Reading the interface between a minibinder and a YolD-like protein

The binder covers a patch of strands and loops, plus a short stretch of helix, on a YolD-like family protein from Priestia. This surface mixes hydrophobic side chains with charged and polar ones.

The target sequence is: MLENQLKVEQPILSADQIEQTNQTLLEAIHTQKEVYFTYYKQGHCITETGRIEHINVHKKCFYFIDEVFELRNEMPLTALIDLRFK

The starting design, a helical minibinder of 93 residues, is: SNAAEAAYLHSQFMRRKLKKKMKKIKPAVDKLAKELGISEERVQEYYQALKKLMDSFLESPIEVFKILDEILEAAGSPEALKEKLDEVIRIVN

Co-folded model of the target and the binder:
């Protein structure tokens, strides 16, 4: 597949980037404002739009509600690369 | 590299096309449910199946687009759309 030919390794975030992303995640949960979030999946960095429902600290995951179907999606915190408000 | 940048931009373009098709399909599913009296629970099953199909996009983009185009082509007939959505449930499960 053409998309598979140009896969990339998962970016490694610095401690400052992780802290910034965590702070934005908490603010997104508190405000329930729509965000652009970038995550790693199958060799690709993908940006989606939605809102962040909450974090499960024990599972080390977060839940987002996608903009199209409004379905709840579970995502490991380690997959998150970047998070920004619209 | 220019090749990596081109692959990223191509992936983002394909994701936008995918989302545009899904934004057309969701109202068609909602209309179908109203016309045929499909339960809320079954509608959620259709949404979940379409989301799973969307999630498989990176592995099988050509097949996913073909399936979505078939769904959109069926949207003019409630019975045809229902049959196609039922098929999607079988495919993703």
């Amino acid at each position: 597949m053409l998309e598979n030919q140009l896969k990339v390794e998962q970016p490694i975030l610095s401690a400052d980037q992780i802290e910034q992303t965590n702070q934005t995640l908490l603010e997104a949960i508190h405000t329930q404002k729509e965000v652009y979030f970038t995550y790693y999946k199958q060799g690709h960095c993908i940006t989606e739009t939605g809102r962040i429902e909450h974090i499960n600290v024990h599972k080390k995951c977060f839940y987002f509600i996608d903009e199209v179907f409004e379905l709840r999606n579970e995502m490991p915190l380690t997959a998150l690369i970047d998070l920004r408000f619209k | 590299s220019n090749a990596a940048e081109a692959a990223y931009l191509h992936s983002q373009f394909m994701r936008r096309k995918l989302k545009k098709k899904m934004k057309k399909i969701k109202p068609a599913v909602d209309k179908l449910a109203k016309e045929l009296g499909i339960s809320e629970e079954r509608v959620q099953e259709y949404y979940q199946a379409l989301k799973k199909l969307m999630d498989s996009f990176l592995e099988s983009p050509i097949e996913v687009f073909k399936i979505l185009d078939e769904i959109l082509e069926a949207a003019g007939s409630p019975e045809a759309l229902k049959e196609k959505l039922d098929e999607v449930i079988r495919i993703v499960n």

Every structure and outcome here comes from computation, with no assay behind it. Each trial mutates the baseline, meaning the best design so far. Residues belong to the binder unless marked as the target's.

Lys19 in helix 1 forms a salt bridge with target Glu67, and Gln44 in helix 2 grazes target Leu71. Does K19H+Q44M damage binding? It doesn't; predicted binding is stable, and the baseline stays. His19 rests against target Val68 and Met44 against target Leu71, perhaps offsetting the lost salt bridge.

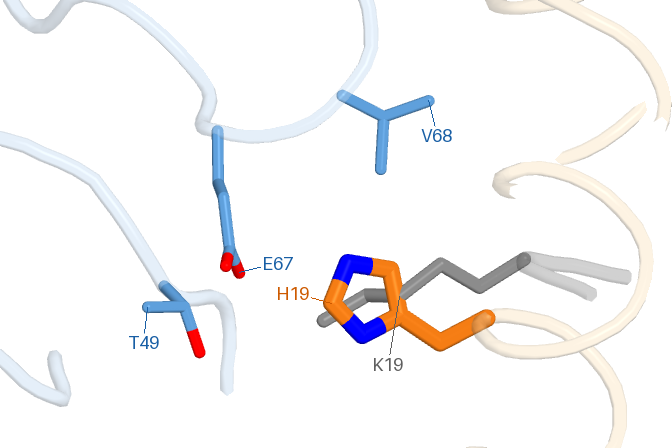
K19H near target Thr49, Glu67 and Val68, with the old side chain gray, the new one orange and target residues blue. The close-ups each come from a single predicted structure, whose polar contacts are dashed; the discussion ignores those that don't recur across predictions.

His10 in helix 1 touches target Glu3, while Tyr47 in helix 2 lies against target Phe69 and Leu71. Good or bad for binding: H10N+Y47A? Bad, the prediction says. No reliable pose emerges, but alanine plausibly leaves a gap where the ring covers hydrophobic surface.

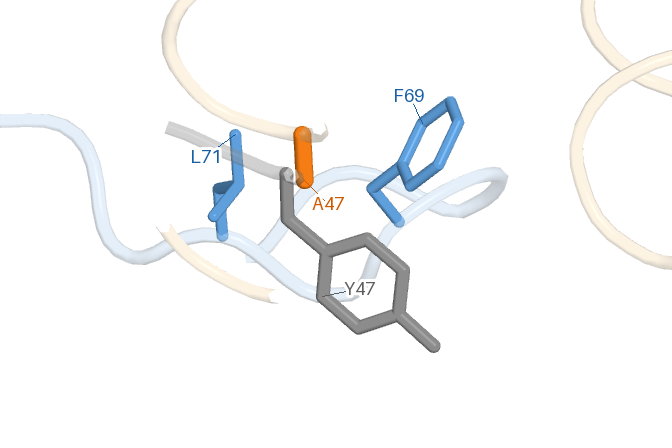
Y47A beside target Phe69 and Leu71.

Ala7 in helix 1 meets target Leu6, near the contact between His10 and target Glu3. Can A7L+H10N be regarded as beneficial? No, it is predicted to be inconsequential and is not kept. Neither new residue holds a steady contact, suggesting that these contacts are dispensable and that Y47A is the likelier cause of the previous loss.

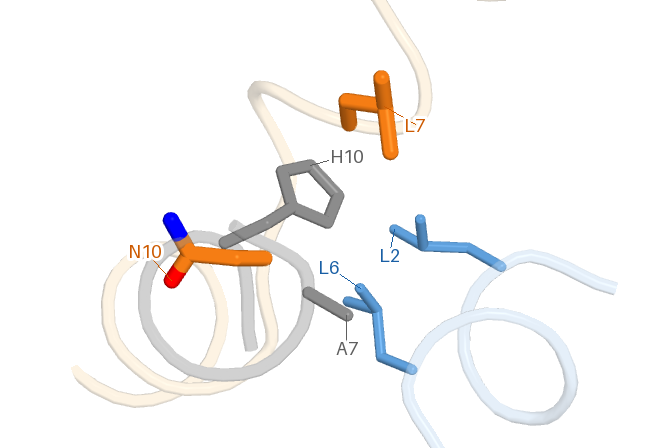
A7L+H10N near target Leu2 and Leu6, with the old binder laid onto the new pose.

Lys19 pairs with target Glu67, and Lys51 in helix 2 touches target Leu71 and hydrogen-bonds to target Asn73. What happens with K19M+K51R? Predicted binding improves greatly, and this becomes the baseline. Met19 settles on target Val68. Arg51 keeps lysine's contacts, reaches target Phe64 and forms a salt bridge with target Glu48. Its broad, flat charged group may suit this mixed surface, though either mutation could contribute.

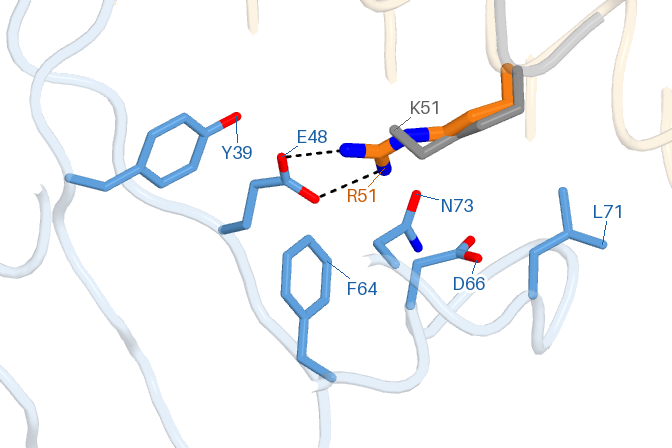
K51R among target Tyr39, Glu48, Phe64, Asp66, Leu71 and Asn73.

Neither Arg16 in helix 1 nor Leu68 in helix 3 steadily touches the target. Does R16Q+L68A damage binding? It doesn't; modelled binding improves, and both mutations are carried forward. The new residues also lack steady contacts, so the cause is unclear. Elsewhere, hydrogen bonds appear from Gln12 to the backbone of target Thr47, and from the Glu59 backbone to target Glu3.

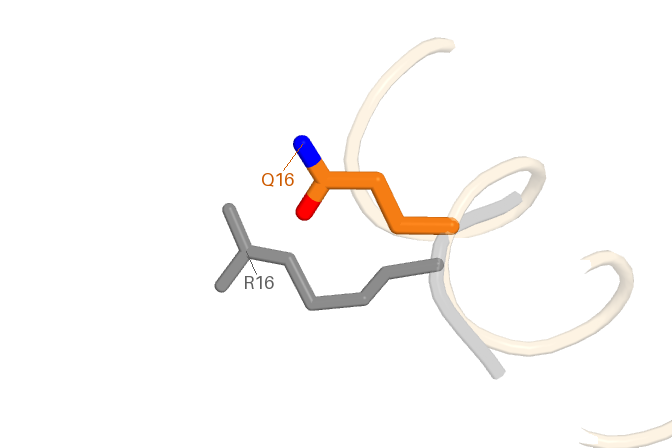
R16Q, with no target residue close enough to draw.

Gln12 in helix 1 now bonds to the backbone of target Thr47, and Asp55 in helix 2 brushes target Lys41. Is Q12T+D55Q good or bad for binding? Very bad, as computed. Gln55 hydrogen-bonds to target Lys41, but Thr12 loses contact and Ser11 loses its bond to target His44. Threonine may be too short to reach the strand.

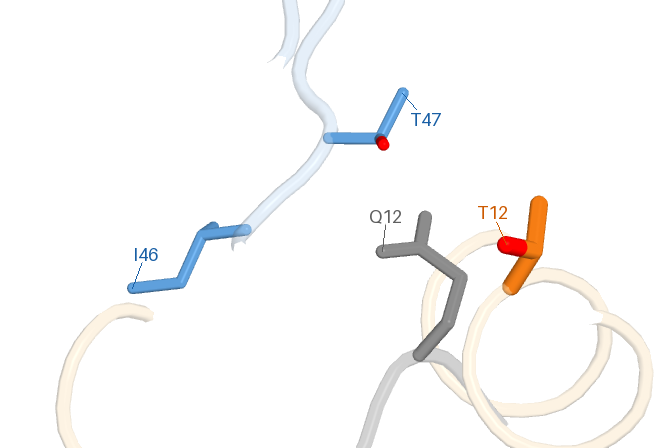
Q12T beside target Ile46 and Thr47.

Gln12 holds target Thr47, while Arg51 engages target Glu48, Leu71 and Asn73. Can Q12E+R51K be considered beneficial? No, it is predicted to be strongly detrimental. Glu12 only skims target Thr47, and Lys51 keeps the salt bridge but not the bond to target Asn73. Even similar side chains, it seems, can lack the right hydrogen-bond donors.

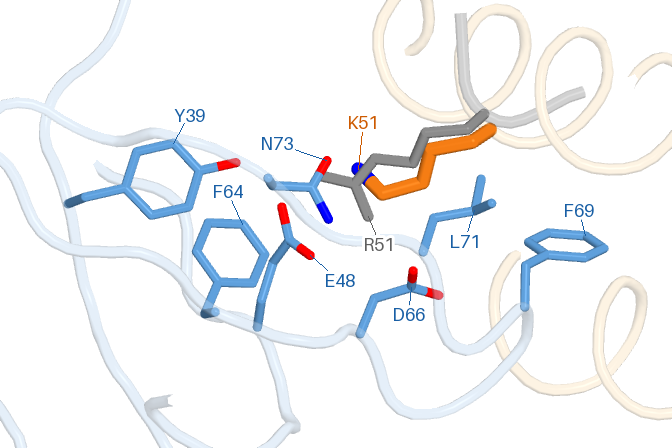
R51K among target Tyr39, Glu48, Phe64, Asp66, Phe69, Leu71 and Asn73.

Tyr8 in helix 1 touches target Cys45 and hydrogen-bonds to target Thr47; Leu50 in helix 2 leans on target Phe69. What happens when the binder carries Y8D+L50R? Binding is expected to deteriorate sharply. Asp8 turns to target Val8 and His44, and Gln12 shifts its bond to the backbone of target Cys45. Arg50 still meets target Phe69, where its charge may be costly.

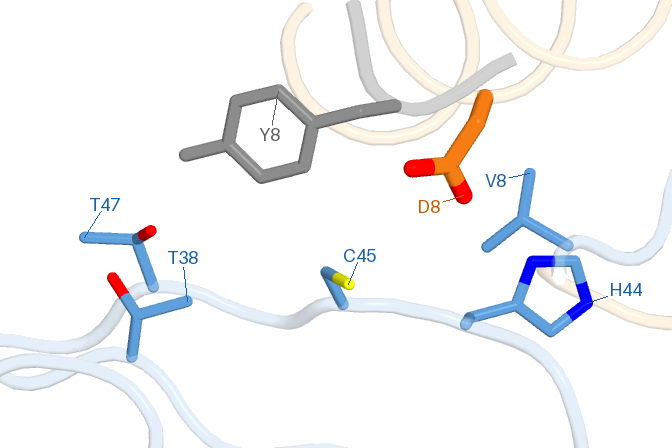
Y8D near target Val8, Thr38, His44, Cys45 and Thr47.

Ser11 in helix 1 hydrogen-bonds to target His44, and Arg51 links target Glu48 and Asn73. Does S11R+R51K damage binding? It does; predicted binding suffers badly. Arg11 makes only glancing contact with target Leu6 and His44, while Lys51 lies against target Asp66, Phe69 and Leu71. Lost polar bonds at both sites are a likely explanation.

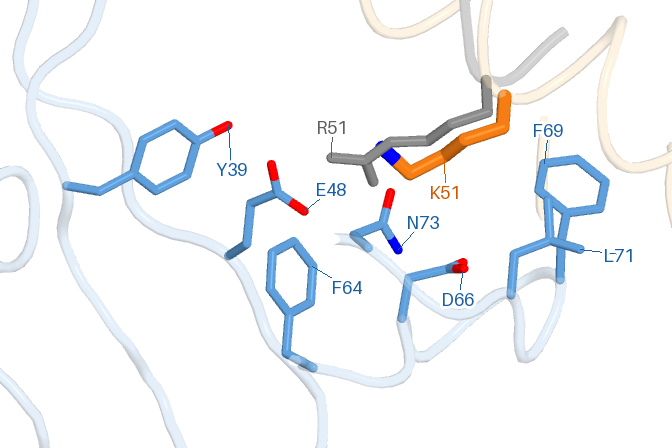
R51K with target Tyr39, Glu48, Phe64, Asp66, Phe69, Leu71 and Asn73.

Tyr8 spans target Cys45 and Thr47, and Arg51 holds target Glu48, Leu71 and Asn73. Good or bad: Y8L+R51K? Bad, by a wide predicted margin. Leu8 finds no lasting contact, and Gln12 loses its bond to the target backbone. Lys51 retains the salt bridge with target Glu48, which apparently cannot make up for the missing hydrogen bonds.

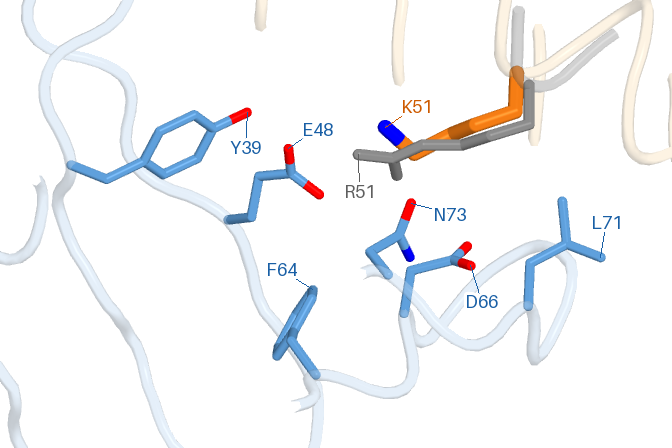
R51K beside target Tyr39, Glu48, Phe64, Asp66, Leu71 and Asn73.

Met19 rests on target Val68, while Arg51 bonds to target Glu48 and Asn73. Can restoring both lysines with M19K+R51K be beneficial? No, the computed effect is highly detrimental. Lys19 regains its salt bridge with target Glu67, but Lys51 makes neither of arginine's bonds, and Asp55 sits near target Glu48, where like charges may repel.

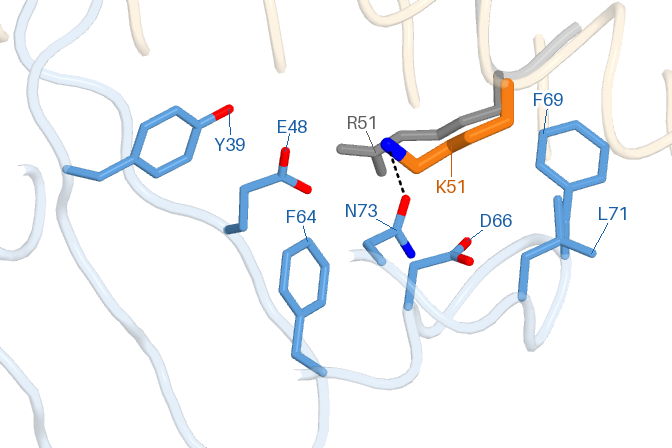
R51K near target Tyr39, Glu48, Phe64, Asp66, Phe69, Leu71 and Asn73.

In this baseline, His10 touches target Leu6 and Leu50 touches target Phe69. What does H10F+L50K do to binding? It is predicted to deteriorate greatly. The binder cannot be placed with confidence, so new contacts are unknown. A charge beside target Phe69 is again a suspect, although Phe10 cannot be cleared.

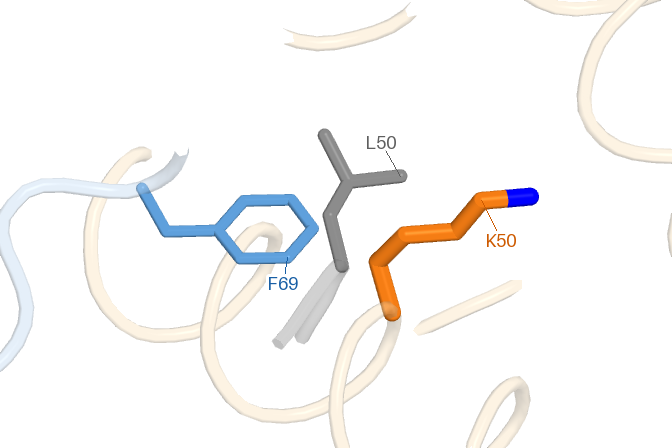
L50K beside target Phe69.

Ser11 bonds to target His44, and Lys26 in helix 1 lies across target Val68 and Phe69. Does S11Q+K26Y harm binding? It does; modelled binding suffers severely. Gln11 keeps the bond, but Tyr26 touches only target Phe69, and both Tyr8 and Gln12 lose their bonds to target Thr47. The bulkier residues may nudge helix 1 out of position.

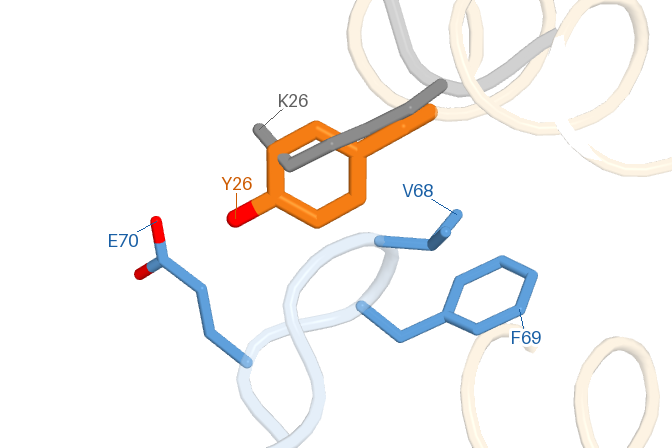
K26Y near target Val68, Phe69 and Glu70.

Arg15 in helix 1 touches target Ile46 and forms a salt bridge with target Glu48; Leu58 in helix 2 contacts target Lys41, His44 and Ile46. Good or bad for binding: R15F+L58P? Good, according to the prediction, and both join the baseline. Phe15 covers target Ile46 and Glu48 without the salt bridge. Pro58 keeps leucine's contacts, and its backbone hydrogen-bonds to target His44. Aromatic packing, a more constrained backbone or both may account for the gain.

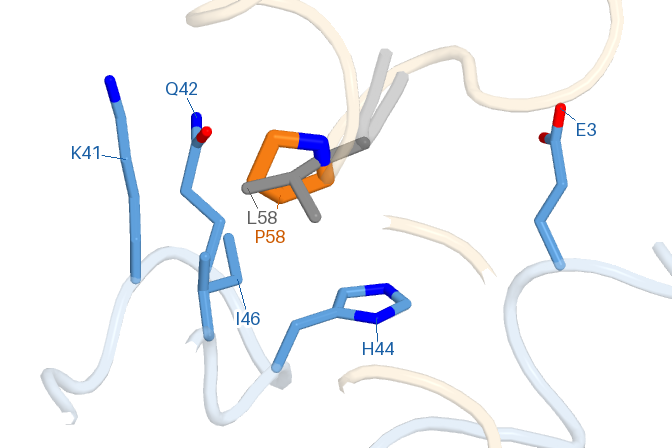
L58P among target Glu3, Lys41, Gln42, His44 and Ile46.

Arg51 pairs with target Glu48, and Pro58 nestles against target Lys41, His44 and Ile46. Can R51D+P58F be called beneficial? No, it is expected to be very detrimental. Asp51 retains only target Leu71, and its charge probably suits the nearby target Glu48 poorly. Phe58 loses target Lys41 and the backbone bond.

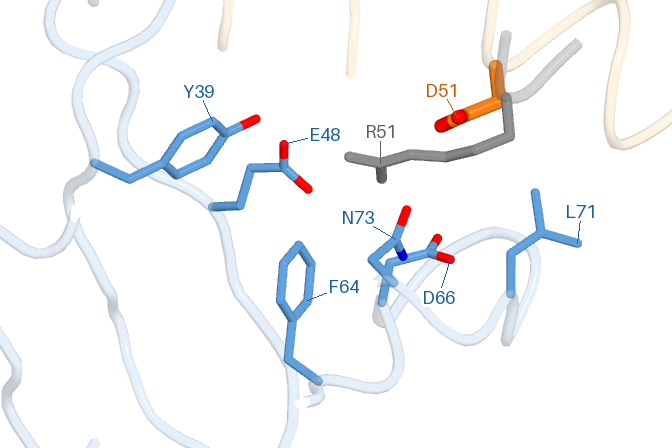
R51D among target Tyr39, Glu48, Phe64, Asp66, Leu71 and Asn73.

Gln48 in helix 2 touches target Leu71, while Pro58 meets target Lys41, His44 and Ile46. What happens with Q48Y+P58W? Predicted binding deteriorates. Tyr48 stays on target Leu71, and Trp58 keeps the backbone bond but leaves target Lys41. Ser11 also parts from target His44, hinting that the large ring disturbs this corner.

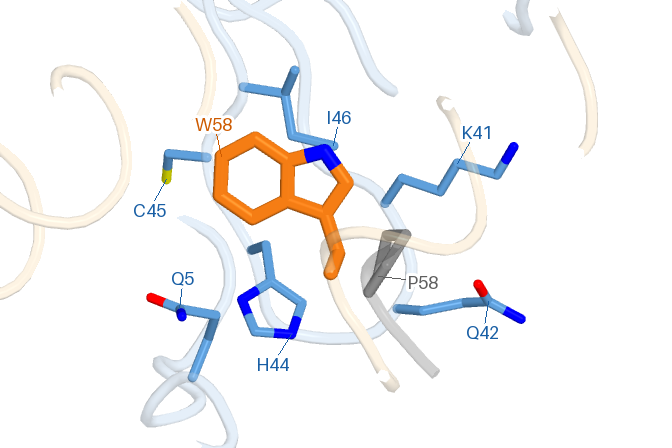
P58W near target Gln5, Lys41, Gln42, His44, Cys45 and Ile46.

Ser11 engages target His44, and Lys26 covers target Val68 and Phe69. Does S11Y+K26H damage binding? It doesn't; computed binding is stable, and the baseline stands. Tyr11 keeps the bond to target His44 and reaches target Leu6. His26 preserves lysine's contacts and bonds to the backbone of target Val68. Hydrogen bonds lost at Gln12, Asp55 and Pro58 may cancel these gains.

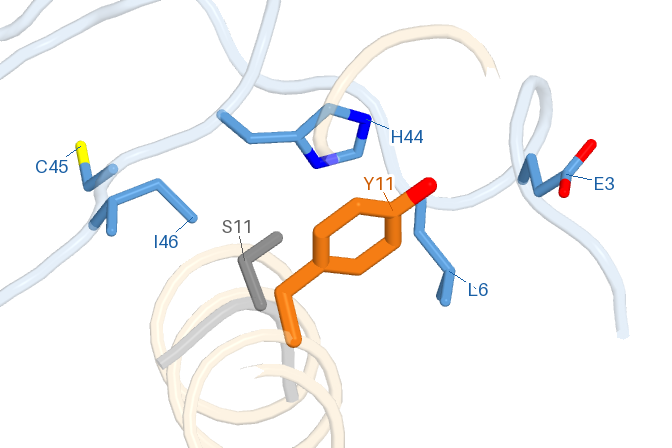
S11Y near target Glu3, Leu6, His44, Cys45 and Ile46.

The best design overall carries R15F+R16Q+K19M+K51R+L58P+L68A. It is predicted to bind far better than the start, with a confidently modelled interface.

Its sequence is: SNAAEAAYLHSQFMFQKLMKKMKKIKPAVDKLAKELGISEERVQEYYQALRKLMDSFPESPIEVFKIADEILEAAGSPEALKEKLDEVIRIVN

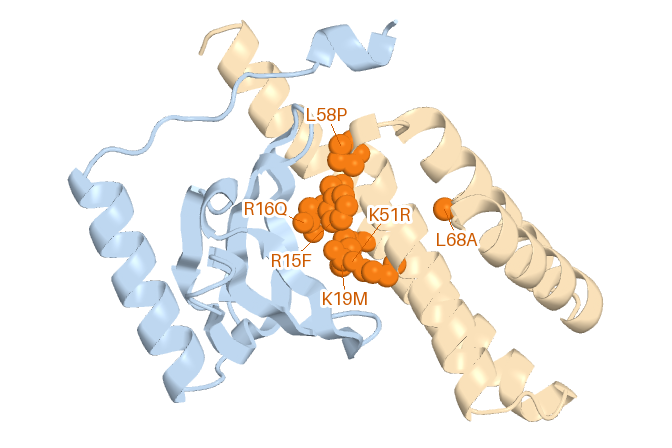
The final complex, with the target pale blue, the binder pale orange and side chains that differ from the start as orange spheres.

The predictions favor a binder that covers target Val68, Phe69 and Leu71 with hydrophobic and aromatic side chains, here Met19, Met22, Tyr47, Leu50 and Met54. Beside them they favor arginine at position 51, which combines packing with bonds to target Glu48 and Asn73. Every variant that replaces it fares far worse, though always alongside a second mutation.

Along the target strand from His44 to Glu48, the predictions favor tyrosine at binder position 8, hydrogen-bonding glutamine at 12, and phenylalanine at 15 together with compact proline at 58. Positions 11 and 26 accept serine with lysine or tyrosine with histidine, so size alone is no guide there.

Since the mutations come in pairs, the warnings are inferences. The predictions argue against alanine at binder position 47, positive charge at 50, lysine or aspartate at 51, large rings at 58, and changes that loosen the hold of helix 1 on target Thr47.